Target, a DUF4873 domain-containing protein: MEDDGYDGPAVVIVGEERFATRARLLGQFQPLDGRYRWYGRLAADEALTRLVGDRGAAVILRTEEGFAEGRIGEPDLWNRYRIEGESAPPFHVPFGVEDVEPADDH

Starting antibody Fv: VH: QVQLVQSGAEVKKPGSSVKVSCKASGYTFTSSNIHWVRQAPGQGLEWIGVIFPKRGRPAYNQKFKGRATITADKSTSTAYMELSSLRSEDTAVYYCARAYWDDEEAYEVLDVWGQGTLVTVSS VL: QIQLTQSPSSLSASVGDRVTITCSASSSISYLYWYQQKPGKAPKAWIYKNSNLASGVPSRFSGSGSGTDYTLTISSLQPEDFATYYCQQDYNYQWTFGGGTKVEIK

Structure prediction before any mutation:
């Protein structure tokens, strides 16, 4: 039942900096636009918060199952960032991830 | 004791495909990534891509996206790299290599290499 | 993709010489790696994460650098050090190698 997702060790890569953390990730296929979206939370990290603050950042999230481009936004009161991305997630998807297209440019 | 043994040399015609195998032994196959790197005669090293064997997820050098297919068979501890639409420029020794990953410092280094597989593309 | 330019492409040196090889990236990178390759053999991991020696690598080897400029130094060249050395980077999980530096006996 819970094969869609990830809960475990992760590395957040922001520019030249790398932050070992933990991530809890989920995702679902979006029928209206035909894209797979994944999202979740990163464990609290003061150094990451010092670097990124409230401005957000594009990141690479690496797990033991894969890696993907994503974005982080504002941290919560406990310095935990929400992370999100589209298409090939950094974890296993039972439904075959190749059927999902990346988000288009604006 | 960690060992990667690759399939033998191949001679191919332009436009065809080649599939190179890489049999791993001496460690838990799903615990480490397998990368593919090629080296044309007298030239340097070129990264093709990687397989995350735990779930079978590949990633590719954008240069090879659409032509390279990297897979893994957990039951035989074997990784594969297939390159399609071969051209003379694809003549090279193809290596597989196991990655050591450190989750604390987030580095990945190719610590064990296969012996290489010469693929020659000629008419 | 980030291009790595190694210099020199080849060099001749005597046993006991101090040898320095450079690797320059086209834009800033996170981690740099070095591999040693002898003729007819697969490469061997030599230096990882800029300055750390792989297992079994003699202490006469050192690595340094940050940003775009990196070096591998051999403090006192030995006969077994004649090989080609390649740098490699992993920024955005798009791995690239330098063109190599061949070290030959004078």
């Amino acid at each position: 039942m819970e094969d869609d997702g990830y809960d475990g060790p992760a590395v957040v890569i922001v520019g030249e900096e790398r932050f070992a953390t933990r991530a809890r990730l989920l995702g679902q296929f979006q029928p209206l636009d035909g894209r797979y979206r994944w999202y979740g939370r990163l464990a609290a990290d003061e150094a990451l918060t010092r670097l990124v603050g409230d401005r957000g950042a594009a990141v690479i999230l690496r797990t033991e199952e894969g890696f993907a481009e994503g974005r982080i936004g504002e941290p919560d009161l406990w310095n935990r960032y929400r992370i999100e991305g589209e298409s090939a997630p950094p974890f296993h998807v039972p439904f075959g991830v190749e059927d999902v297209e990346p988000a288009d440019d604006h | 004791q960690v060992q990667l043994v690759q399939s033998g040399a191949e001679v191919k015609k332009p436009g065809s495909s080649v599939k190179v195998s890489c049999k791993a032994s001496g460690y838990t196959f799903t615990s480490s990534n397998i990368h593919w790197v090629r080296q044309a005669p007298g030239q340097g090293l070129e990264w093709i891509g990687v397989i995350f064997p735990k779930r079978g997820r590949p990633a590719y050098n954008q240069k090879f996206k659409g032509r390279a297919t990297i897979t893994a068979d957990k039951s035989t501890s074997t990784a594969y790299m297939e390159l399609s639409s071969l051209r003379s420029e694809d003549t090279a020794v193809y290596y597989c290599a196991r990655a050591y990953w450190d989750d604390e410092e987030a580095y990945e280094v190719l610590d064990v290499w296969g012996q290489g597989t010469l693929v020659t593309v000629s008419s | 993709q980030i291009q790595l330019t190694q210099s020199p492409s080849s060099l001749s040196a005597s046993v006991g010489d101090r040898v320095t090889i450079t690797c320059s990236a086209s834009s800033s990178i996170s981690y740099l790696y070095w591999y040693q390759q002898k003729p007819g053999k697969a490469p061997k991991a030599w230096i990882y994460k800029n300055s750390n020696l792989a297992s079994g690598v003699p202490s006469r080897f050192s690595g340094s650098g940050s940003g775009t400029d990196y070096t591998l130094t051999i403090s006192s060249l030995q006969p077994e050090d004649f090989a080609t050395y390649y740098c490699q980077q992993d920024y955005n999980y798009q791995w690239t190698f330098g063109g190599g530096t061949k070290v030959e006996i004078k």

The site is a set of target strands and adjoining loops. Its R18 and R62 form salt bridges with VL D90 and VH E108, while V11 and F67 meet aromatic binder side chains. Binder residues are marked VH or VL and numbered sequentially along each chain; unmarked residues are the target's.

All structures, and all verdicts on whether binding rises, falls or holds, are computed rather than measured. Each design is built on and compared with the template, the best design so far.

## Design 1

Problem: Would VH W101F with VL S30A be a step backward?

Solution: Yes, predicted binding worsens. In the template, VH W101 rests on V11 and R62, and VL S30 on E16. The variant cannot be placed reliably, so either the smaller ring or the missing hydroxyl could be responsible.

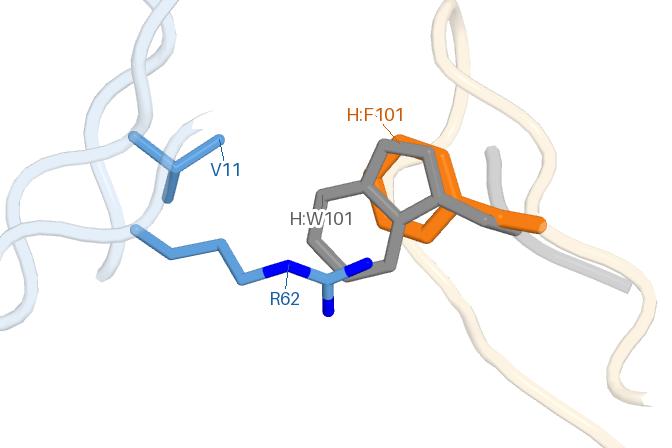
VH W101F overlaid on the template's pose near V11 and R62, with the old side chain gray, the new one orange and target residues blue. Only one of the repeated predictions is pictured each time, with dashes for its possible hydrogen bonds; the description keeps to bonds found in a majority of the models.

## Design 2

Problem: How would you characterise the effect of VH R57K with VH W101F?

Solution: Unfavourable: modelled binding suffers. VH R57 hydrogen-bonds to the backbone of F67 and P89, which lysine may struggle to bridge. No dependable pose emerges, and the ring against V11 and R62 shrinks too, so the cause is uncertain.

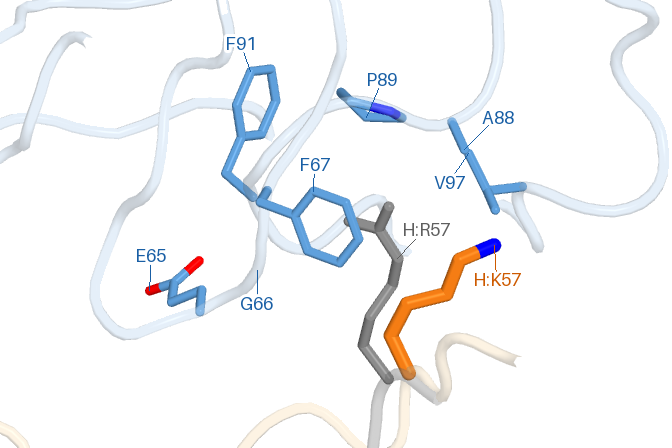
VH R57K overlaid on the template's pose near F67, A88 and P89.

## Design 3

Problem: So if I introduce VH F52W and VL N92D, does binding go down?

Solution: Yes, it is predicted to drop. VH F52 lies against R62, E65, G66 and F67, while VL N92 grazes I60. The new contacts are uncertain, but tryptophan may crowd its space, or aspartate may sit poorly beside nonpolar I60.

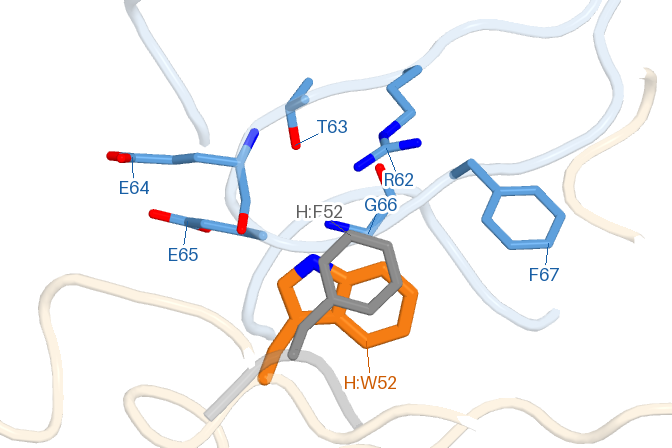
VH F52W beside the stretch from R62 to F67.

## Design 4

Problem: Where does VH E108D with VL Y31F land relative to the template?

Solution: Below it in computed binding. VH E108 pairs with R62, and VL Y31 leans on R18. A shorter acid might miss its partner, or the tyrosine hydroxyl might matter; there is no trustworthy structure to consult.

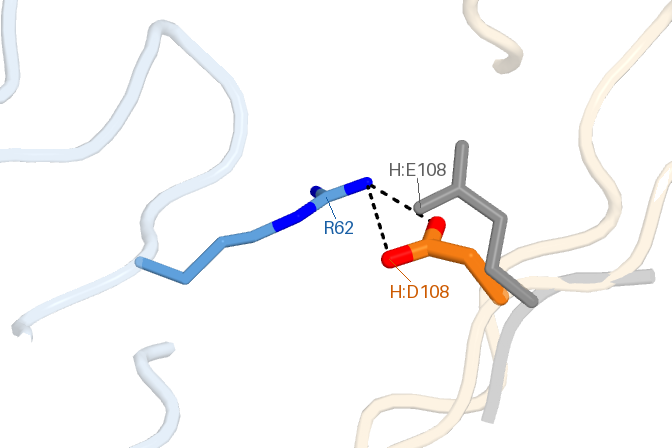
VH E108D beside R62.

## Design 5

Problem: Would VH D103P set this binder back?

Solution: No, it is a predicted step forward, and becomes the template. The aspartate only brushes V11 and A20, whereas proline packs against P9. VH W101 also gains T63 and E64, although VH R55 loses E65. Proline may stiffen CDR-H3 in a shape that seats the tryptophan better.

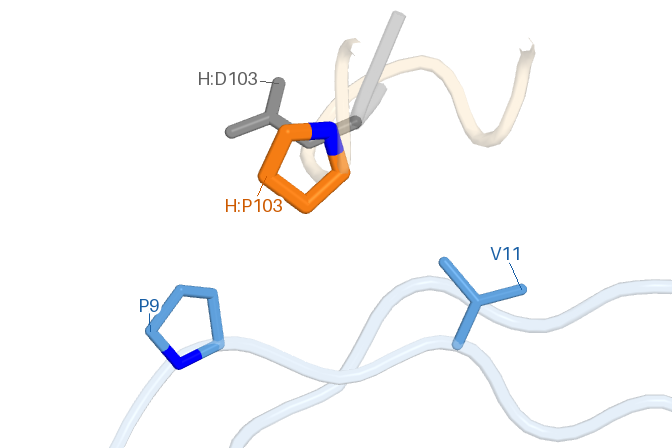
VH D103P near P9 and V11.

## Design 6

Problem: What is the effect of VH E104W on binding?

Solution: Unfavourable: binding is expected to suffer. Both side chains merely skim A20, so the large ring earns no extra packing. The contacts do not explain the decline.

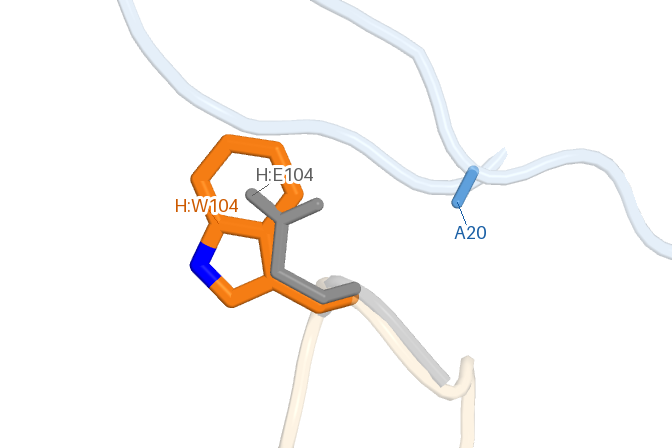
VH E104W near A20.

## Design 7

Problem: If I introduce VH R57K and VH W101F on this template, does binding go down?

Solution: Yes, predicted binding drops sharply. Here VH R57 bonds to the P89 backbone, and VH W101 covers V11, R62, T63 and E64. The variant's placement is unresolved, but the more broadly engaged tryptophan may now have more to lose.

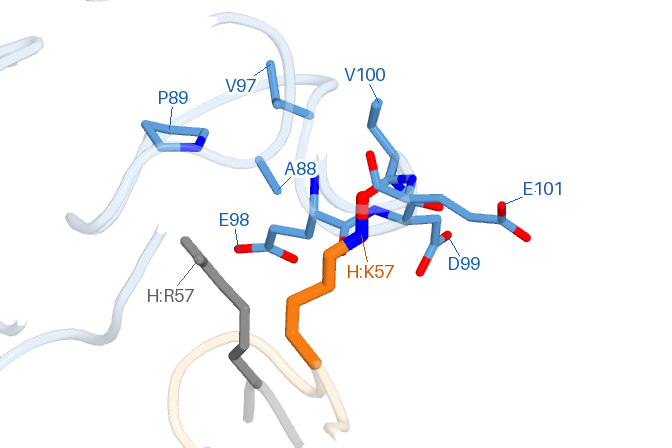
VH R57K near A88, P89 and the stretch from V97 to E101.

## Design 8

Problem: Where does VL Y31L with VL Y91F stand against the template?

Solution: On par in modelled binding, so the template stays. Leucine keeps the packing on R18, suggesting that a ring is dispensable there. VL F91 retains G15 but loses E16, and VH A106 loses its backbone hydrogen bond to R18, with no evident net cost.

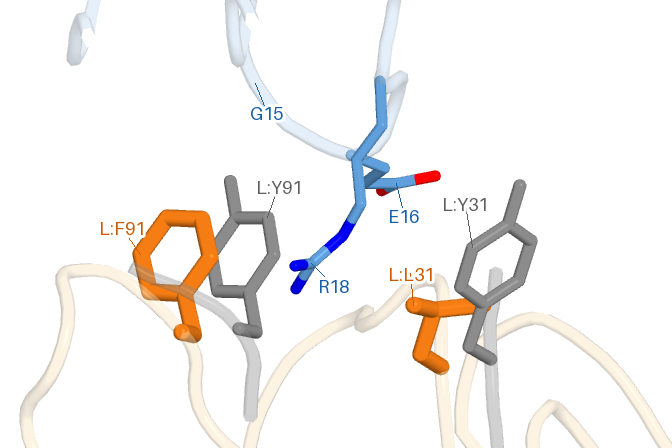
VL Y91F and VL Y31L near G15, E16 and R18.

## Design 9

Problem: Would VH W101F with VL Y91P be a step backward?

Solution: Yes, computed binding worsens greatly. The mutations remove the tryptophan spanning V11 and R62 to E64, and the tyrosine against G15 and E16. Without a credible pose, lost packing and a proline-distorted CDR-L3 both remain possible.

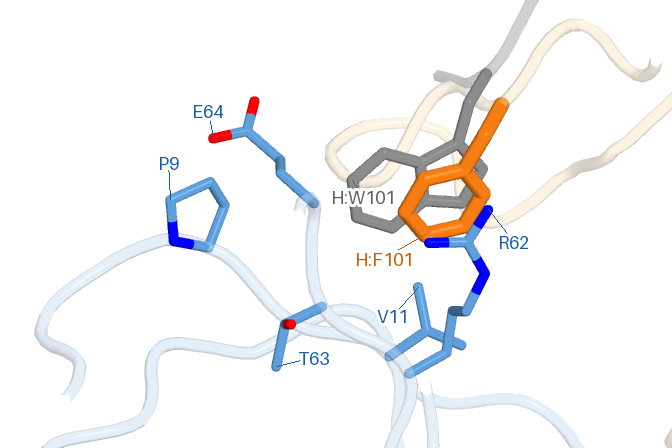
VH W101F near P9, V11, R62, T63 and E64.

## Design 10

Problem: How would you characterise VL S30Q?

Solution: Very unfavourable: predicted binding suffers badly. VL S30 hydrogen-bonds to the E16 backbone. Glutamine is also polar but probably too long for so close an approach, although its position cannot be established.

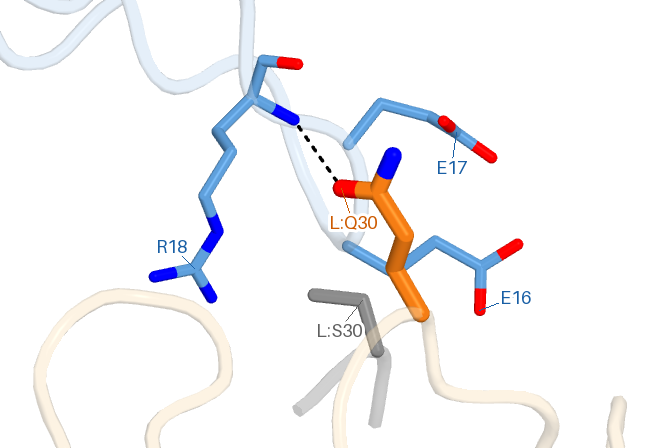
VL S30Q beside E16, E17 and R18.

## Design 11

Problem: So if I introduce VH R55L and VH W101K, does binding go down?

Solution: Yes, it falls steeply in the model. VH R55 touches H92, and VH W101 spreads across V11 and R62 to E64. No reliable arrangement is found. Lysine lacks the broad ring and might repel R62, but the leucine could contribute too.

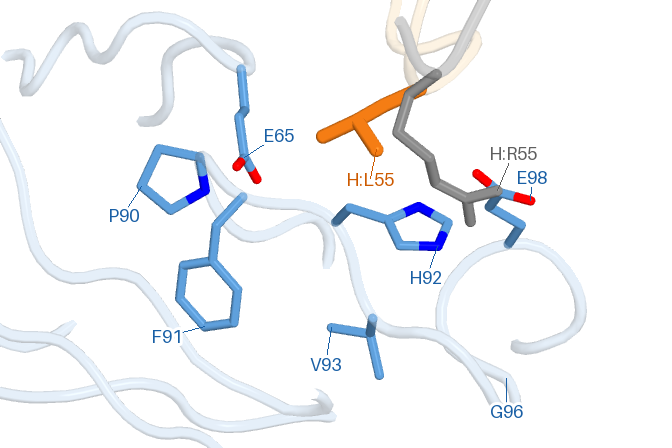
VH R55L near E65, F91 and H92.

## Design 12

Problem: Where does VH P103Y with VL S28Y land?

Solution: Below the template in predicted binding. VH Y103 keeps P9 and adds A10, V11, A20 and a hydrogen bond to the T21 backbone. VL Y28 turns a faint touch on E16 into packing. These gains do not explain the decline, which may reflect losing proline's rigidity.

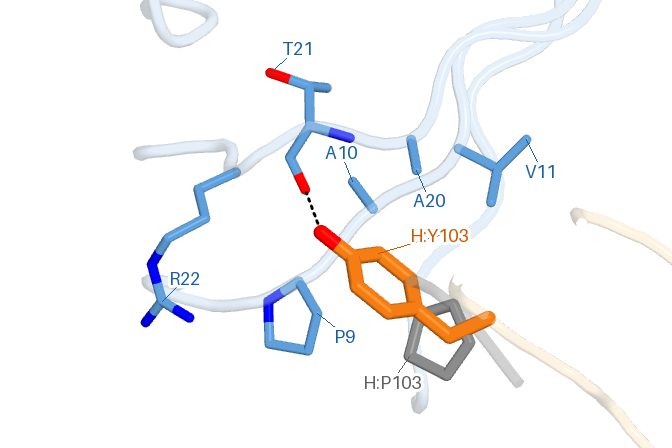
VH P103Y near P9, A10, V11, A20 and T21.

## Design 13

Problem: Would VH R55S with VH P58I be a step backward?

Solution: No, it is a large predicted step forward, and both mutations join the template. VH position 55 trades packing on H92 for a hydrogen bond to the E65 backbone. VH I58 just reaches F67, where proline has no steady contact. VH K54 now packs against E65 and H92, with a backbone hydrogen bond to the latter, while VH R57 loses its bond to P89. CDR-H2 appears to resettle, though neither mutation can be credited alone.

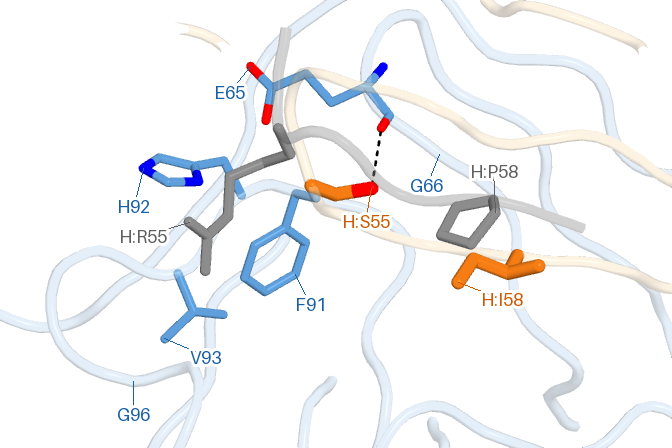
VH R55S and VH P58I with E65, G66, F91 and H92.

## Design 14

Problem: What is the effect of VH F52L with VH K54P?

Solution: Strongly unfavourable for modelled binding. Leucine keeps the phenylalanine's partners, R62 and E65 to F67. Proline keeps E65 and the backbone bond to H92 but stops packing on H92, and VH S55 gains a backbone-to-backbone bond with E65. Such modest shifts hardly explain so large a loss; the flat ring or the lysine's charge may matter.

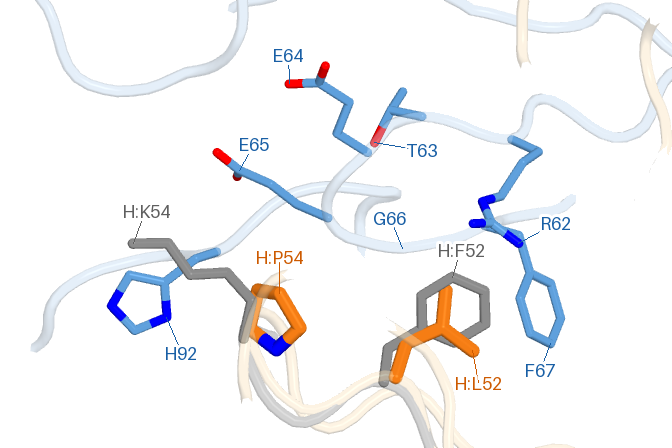
VH F52L and VH K54P near R62, E65, F67 and H92.

## Design 15

Problem: If I introduce VH N33S and VL Y91R, does binding go down?

Solution: No, it is predicted to go up, and both mutations are carried forward. VL R91 preserves the packing on G15 and E16 and adds a salt bridge to E16. VH position 33 scarcely meets R62 either way. Elsewhere, VH S55 gains packing on F91, VH W101 on A10 and VL S30 on E16. The charge pair plausibly helps, but is not tested separately.

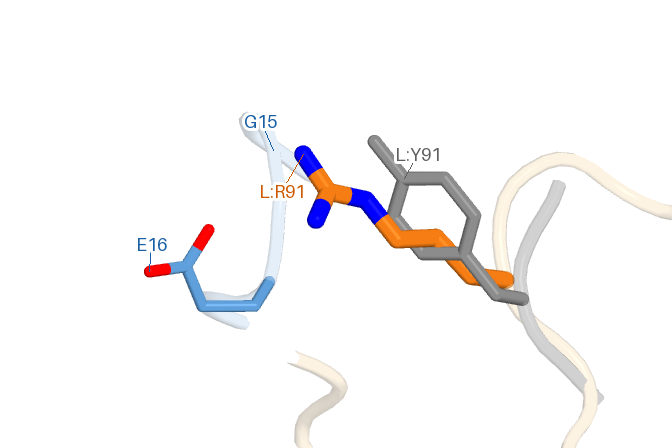
VL Y91R beside G15 and E16.

## Design 16

Problem: Where does VH F52Y with VH P103W land relative to the template?

Solution: Below it in expected binding. VH Y52 keeps its packing and adds a hydrogen bond to R62. VH W103 extends beyond P9 to A10, V11 and R62 to E64. However, VH W101 loses A10 and VL Y93 loses R62, suggesting that the added bulk competes with existing contacts.

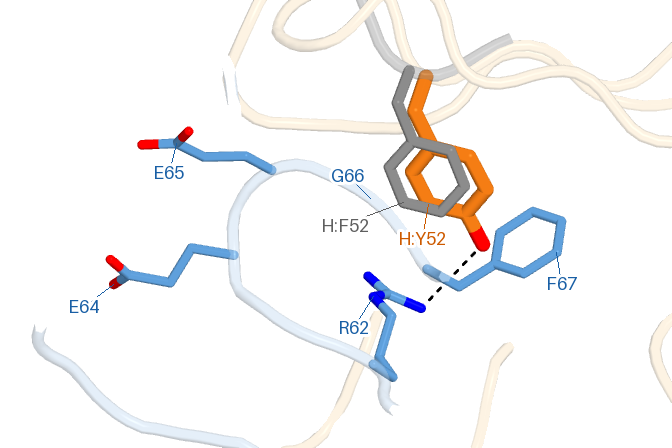
VH F52Y near R62, E65, G66 and F67.

## What the target wants

The best design overall: VH: QVQLVQSGAEVKKPGSSVKVSCKASGYTFTSSSIHWVRQAPGQGLEWIGVIFPKSGRIAYNQKFKGRATITADKSTSTAYMELSSLRSEDTAVYYCARAYWDPEEAYEVLDVWGQGTLVTVSS VL: QIQLTQSPSSLSASVGDRVTITCSASSSISYLYWYQQKPGKAPKAWIYKNSNLASGVPSRFSGSGSGTDYTLTISSLQPEDFATYYCQQDRNYQWTFGGGTKVEIK

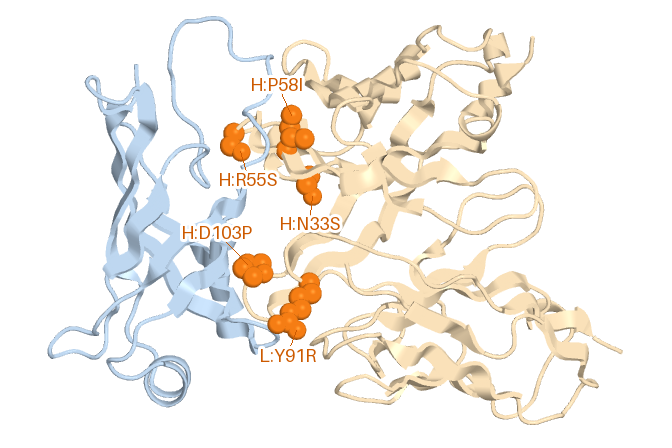
The final complex, with the target pale blue, the binder pale orange and side chains that differ from the start as orange spheres.

This design carries VH N33S, VH R55S, VH P58I, VH D103P and VL Y91R, and is predicted to bind far better than the start.

The predictions favour an aromatic core, with VH W101 across P9 to V11 and R62 to E64, and VH F52 and VL Y93 against R62 and F67. Complementary charges surround it: VH E108 meets R62, VL D90 meets R18, VL R91 meets E16 and VH K65 meets D105. Small serines at VL 30 and VH 55 bond to the target's backbone, VH K54 lies on H92, and proline suits VH 103.

They disfavour glutamine at VL 30 and tryptophan at VH 104. Every design replacing VH W101, VH F52 or VH P103 also loses predicted binding, though always alongside another mutation. Bulk that merely adds contacts is best avoided: the models prefer side chains that fit the available space and match the nearby charge.